# Variants of a minibinder against a hotdog domain protein

The target was an A-factor biosynthesis hotdog domain-containing protein from Actinomycetes.

Target sequence: MSASIAPSISALVSGAPTLAPMVVASPPAAPPRFTPAAPAAPGFVHHLVHRPNTPEGVVLGTAAPVTQEFAVSAVLPERHPLFNDGADAFHDLHSPAEALRRTALFVAHRYFRVPQERPAVFASTEVELTELEPWRRAAGPAHLTMDITLRPADVVNGVPRGLECESALSFEGVRCGTARARLVFLMPKVYQNHRERGRAASRSRPVEVEGAEPWPLRPEPKAVGRTDPRNLVLGTPAQNPAGELLVQVLADPANAVFAEAAGDHVPAVVLVEASRQTAFLLAGELHGFTVAGCVLSRWSARFQGFAEPDLPLWCRALAGPLGRAADGRPALPVTLVFFQGSRQVGSVETTVLQDC

Starting binder sequence: MELTKEIDIFILANGDKYKVTILYLDGKEIAAIVEGKGMIPVIIQKSGKERIEELGITQEDLAKVADSRDRIIEFIQKKVDEN

All complexes described here were modeled, and the binding outcomes are predictions drawn from those models rather than measurements.

## 1. K37N

K37N was predicted to stabilize the complex, and this mutant became the current lead. In this binder loop, lysine and asparagine both rested against target Glu260. Next door, the backbone of binder Gly36 gained a hydrogen bond to target Arg102, so the benefit may have come from a small adjustment of the loop.

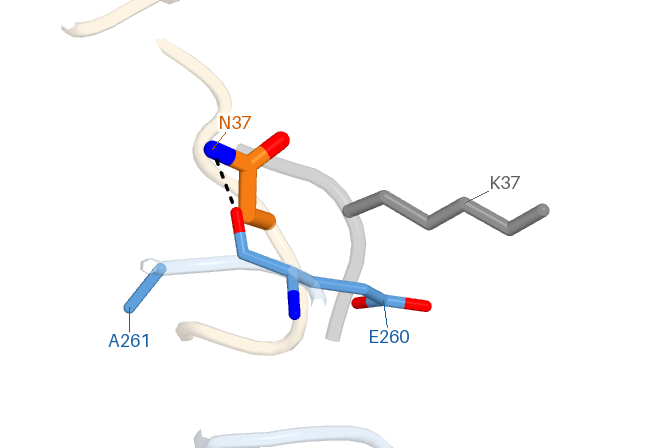
K37N is shown with the old side chain in gray, the new one in orange, and target Glu260 and Ala261 in blue. The close-ups each come from a single predicted structure, whose polar contacts are dashed; the text follows the consensus of the predictions, so the two can differ.

## 2. E6D

Predicted affinity stayed about level with E6D, which was not kept. On the binder's first strand, Glu6 touched target Leu48 and formed a salt bridge with target Arg51. The shorter aspartate retained only the Leu48 contact, suggesting that the bridge contributed little.

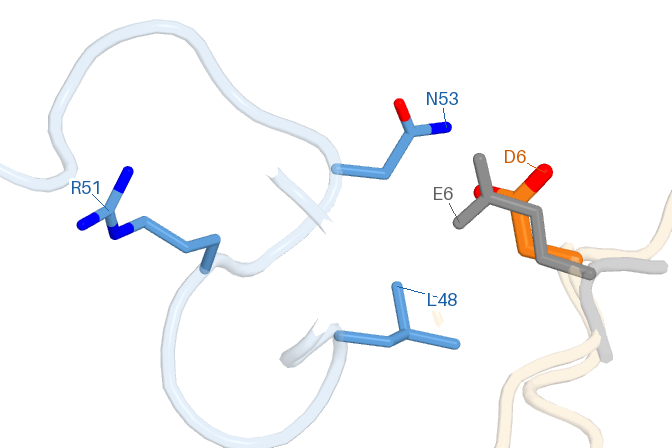
E6D is shown with target Leu48, Arg51 and Asn53.

## 3. L62S

With L62S, predicted affinity fell, and the current lead stood. Both side chains only grazed target Ser73 from the binder's second helix, so direct contacts did not explain the result. Leucine favors helices more than serine does and may have supported the binder's own fold.

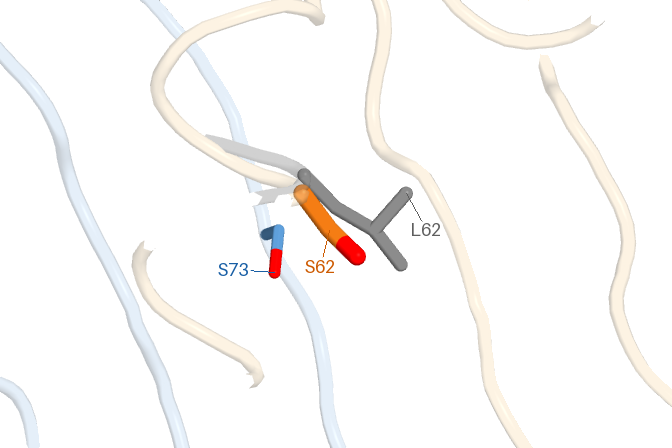
L62S is shown beside target Ser73.

## 4. Q45F

Q45F was predicted to destabilize the complex and was dropped. Gln45, on the binder's fourth strand, shared a backbone hydrogen bond with target Ala71. Phenylalanine instead lay against target Phe70, Phe106 and Tyr111. The new aromatic contacts apparently did not make up for the lost strand pairing.

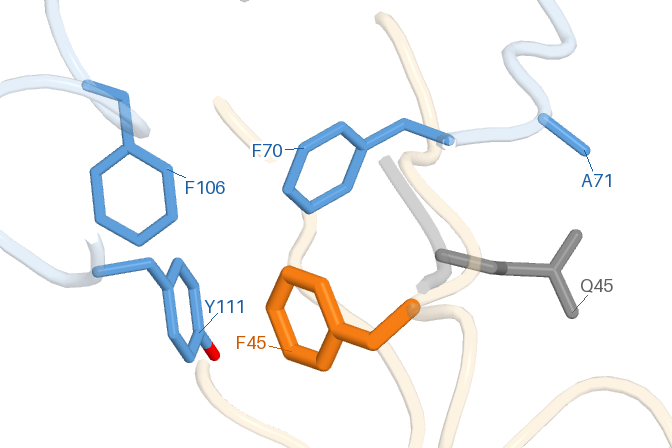
Q45F is shown with target Phe70, Ala71, Phe106 and Tyr111.

## 5. A13Q

A13Q left predicted affinity essentially unchanged and was not adopted. Ala13, in a binder loop, touched target Glu117 and Pro119, whereas glutamine touched only Pro119. The loop seemed to tolerate a longer polar side chain without profiting from it.

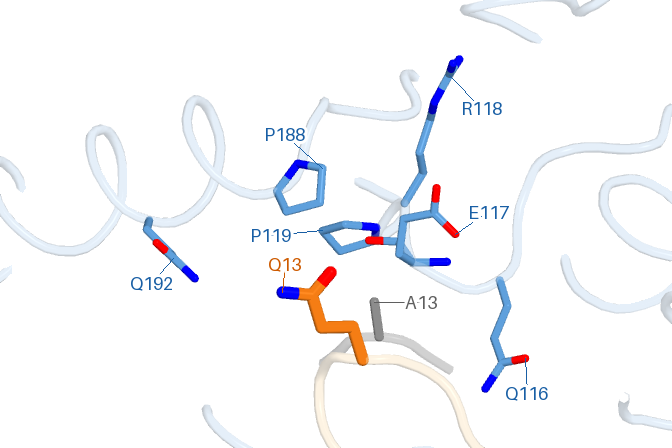
A13Q is shown near target Gln116, Glu117, Arg118 and Pro119.

## 6. F10L

The F10L mutant was predicted to bind about as well as the current lead, which stayed in place. From the binder's first strand, Phe10 contacted target Val49, Leu105, Phe106 and His109. Leucine kept all but Leu105, suggesting that hydrophobic bulk mattered more here than an aromatic ring.

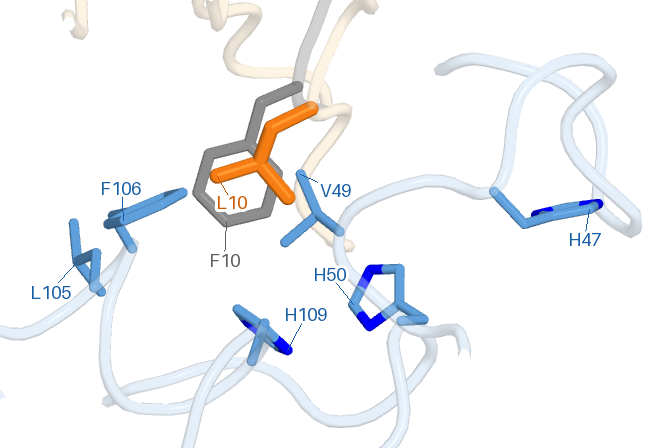
F10L is shown among target Val49, Leu105, Phe106 and His109.

## 7. N37F

Predicted affinity held steady with N37F, so asparagine remained. Phenylalanine traded the binder residue's packing against target Glu260 for a backbone hydrogen bond to it, and leaned on target Ala261. This loop position appeared to accept very different side chains.

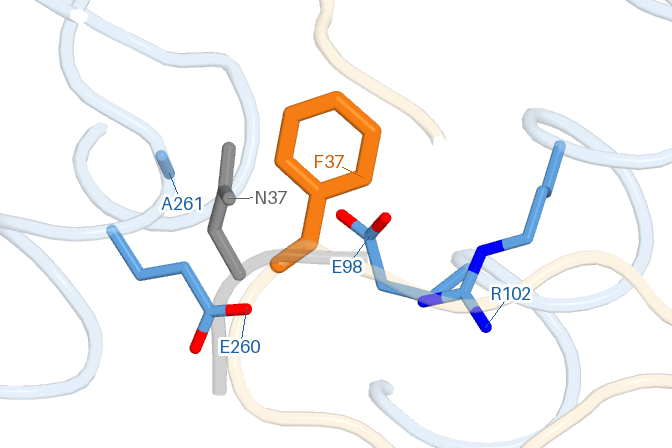
N37F is shown with target Glu98, Arg102, Glu260 and Ala261.

## 8. D8Q+I11W+Q59H+E60N

Together, D8Q+I11W+Q59H+E60N were predicted to destabilize the complex, and none was kept. On the binder's first strand, Gln8 lost aspartate's hydrogen bond to the backbone of target Leu48, and Trp11 lost isoleucine's contacts with target Ala40 and Val45.

In the binder's second helix, His59 gained a side-chain hydrogen bond to target Ser73 but gave up one to the backbone of target Met146. Binder Asn60 lost glutamate's bond to the backbone of target Gly173. The losses plausibly added up, but no single substitution could be blamed.

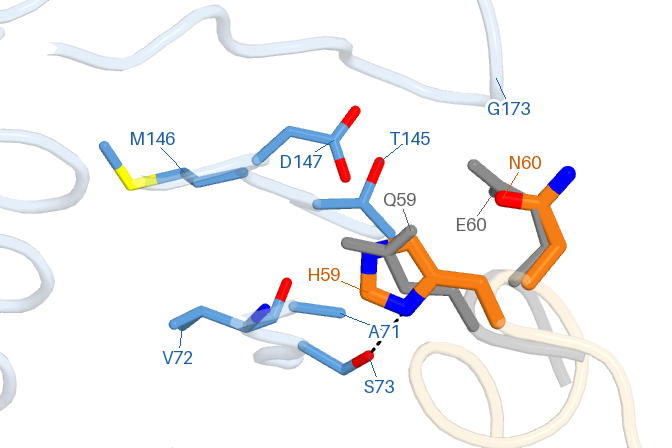
Q59H+E60N is shown with target Ala71, Ser73, Thr145, Met146 and Gly173.

## 9. E29L

Predicted affinity fell sharply with E29L, which was discarded. Glu29, on the binder's third strand, made a salt bridge with target Arg110 and a hydrogen bond with target Tyr111. Leucine could form neither and scarcely reached those residues. The size of the drop suggested that this carboxylate was an important polar anchor.

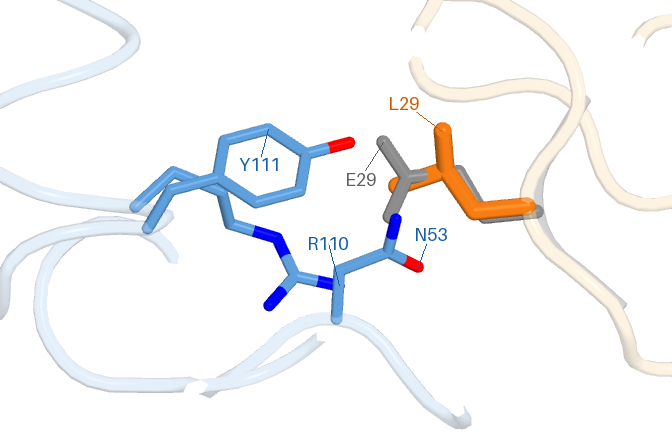
E29L is shown with target Asn53, Arg110 and Tyr111.

## 10. P41L

Predicted affinity rose with P41L, and the mutant, still carrying K37N, became the current lead. Pro41, on the binder's fourth strand, had only brushed the target, whereas leucine settled against target Val72, Ala99 and Arg102.

The strand also appeared to shift register: binder Val42 now paired with the backbone of target Ser73, and binder Ile43 reached target Phe70. Proline lacks a backbone NH and fits poorly in strands, so the gain may have reflected both better strand geometry and added hydrophobic contact.

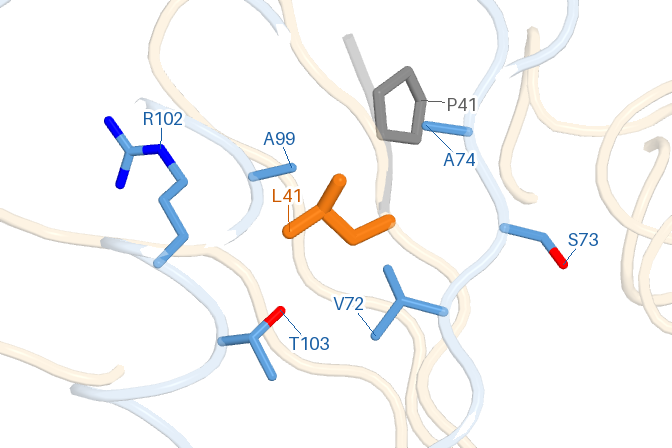
P41L is shown with the old binder laid onto the new pose, near target Val72, Ser73, Ala99 and Arg102.

## 11. D8L+F10N+V34F+N37H

D8L+F10N+V34F+N37H was predicted to destabilize the complex greatly and was set aside. Binder position 8 made little contact before or after, and position 34, on the third strand, stayed against target Phe106. Binder His37 added hydrogen bonds to target His80, Glu98 and Arg102, but Asn10 lost phenylalanine's packing with target Phe106 and His109. Losing that hydrophobic side chain was a plausible cause, although F10N was not tested alone.

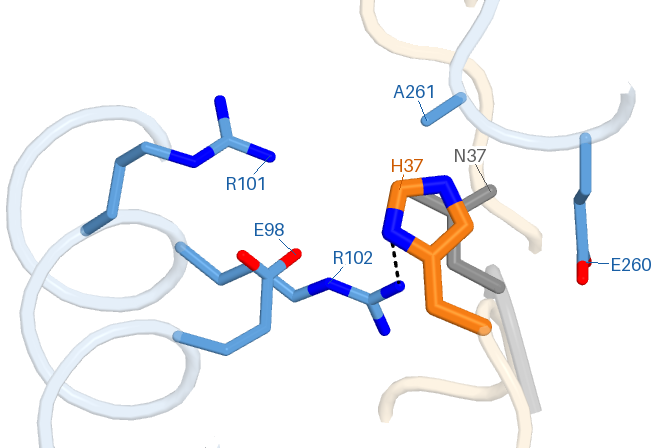
N37H is shown with target Glu98, Arg101, Arg102, Glu260 and Ala261.

## 12. I11M+L12V+N37R+Q45Y

With I11M+L12V+N37R+Q45Y, predicted affinity fell, leaving the current lead in place. Binder Met11 reached target Phe106 but lost a backbone hydrogen bond to target Gln116, and the shortened Val12 no longer met target Leu105. Binder Arg37 formed a salt bridge with target Glu98 while approaching the like charge of target Arg101. Binder Tyr45 gained target Phe106 but lost glutamine's hydrogen bond to target Gln68. The whole binder also shifted on the target, further obscuring the individual effects.

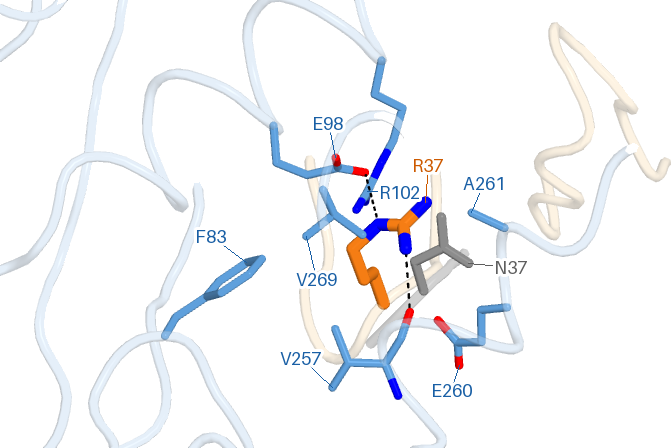
N37R is shown with target Glu98, Arg102, Val257, Glu260 and Val269.

## 13. F10H+V34M+I40Y+A66N

F10H+V34M+I40Y+A66N brought a large fall in predicted affinity and was not retained. Binder His10 kept target Phe106 but lost target His109, while Met34 added contact with target Arg102. Binder position 40 remained marginal to the interface, and Asn66, in a loop, exchanged contact with target Ala74 for a hydrogen bond to the backbone of target Ser73. A more polar residue at binder position 10 had again accompanied a steep decline, a suggestive pattern that did not isolate the cause.

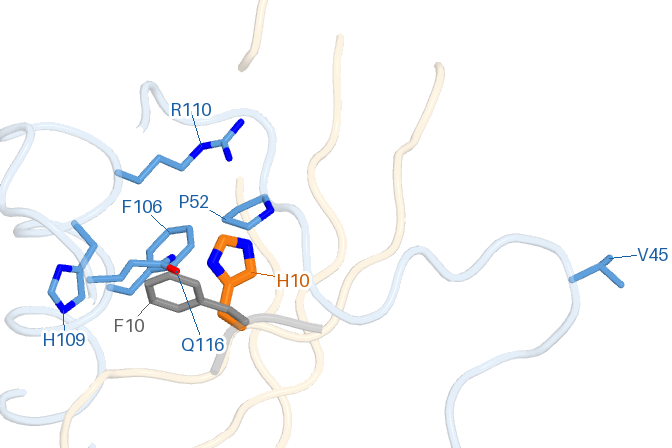
F10H is shown with target Phe106, His109, Arg110 and Gln116.

## 14. D16E+N37K+I44A+E60L

D16E+N37K+I44A+E60L was predicted to stabilize the complex and became the current lead. On the binder's second strand, Glu16 preserved the salt bridge to target Arg101, and on the fourth, Ala44 preserved backbone pairing with target Ala71. Binder position 37 returned to lysine, still against target Glu260.

Binder Leu60 lay against target His143 and Glu172, where glutamate had hardly engaged the target. Elsewhere, binder Lys49 gained a salt bridge with target Asp147. These additions may have helped, but the credit belonged to the combination.

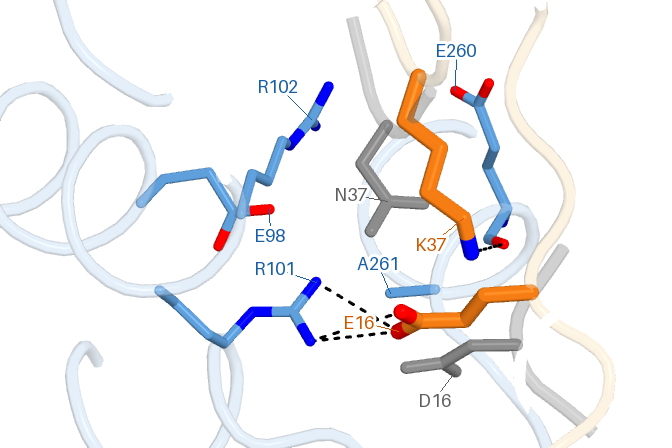
D16E+N37K is shown with target Glu98, Arg101, Arg102, Glu260 and Ala261.

## 15. I22V

I22V made no appreciable difference to predicted affinity, and isoleucine stayed. From the binder's second strand, Ile22 touched target Leu48 and Arg110. The smaller valine kept only Arg110, so the Leu48 contact seemed dispensable.

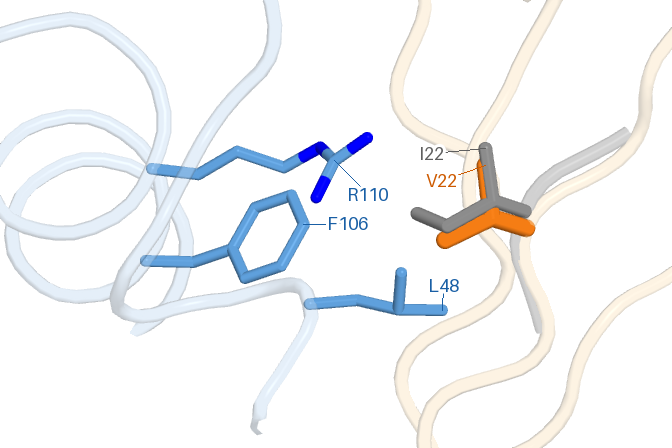
I22V is shown with target Leu48, Phe106 and Arg110.

## The best design and what the predictions favored

Mutant 14 was the best overall, with predicted affinity far above that of the starting binder. It differed from the start by D16E+P41L+I44A+E60L.

Final binder sequence: MELTKEIDIFILANGEKYKVTILYLDGKEIAAIVEGKGMILVIAQKSGKERIEELGITQLDLAKVADSRDRIIEFIQKKVDEN

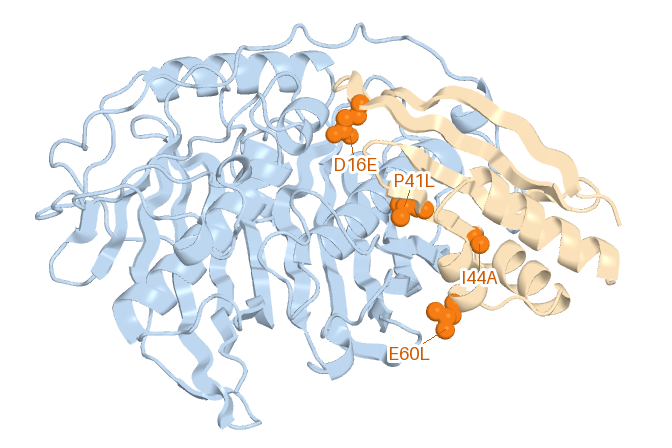
The final complex is shown with the target in pale blue, the binder in pale orange, and side chains that differ from the start as orange spheres.

The predictions favored a binder whose fourth strand paired with the target backbone at Ala71 and Ser73, with leucine rather than proline at binder position 41. Alanine sufficed at position 44, which paired through its backbone. Hydrophobic binder residues, including Phe10, Val20, Val34 and Ile43, covered the target helix around Phe106, and leucine served about as well at position 10. Beside this patch, the models favored binder Glu29 facing target Arg110 and Tyr111. Binder Glu16 and Leu60 were supported only as part of a combination, while positions 6, 13, 22 and 37 allowed some variation.

The predictions disfavored removing the carboxylate at binder position 29, replacing Leu62 with serine, and trading backbone pairing for aromatic bulk at position 45. Less certainly, they also argued against a polar side chain at binder position 10.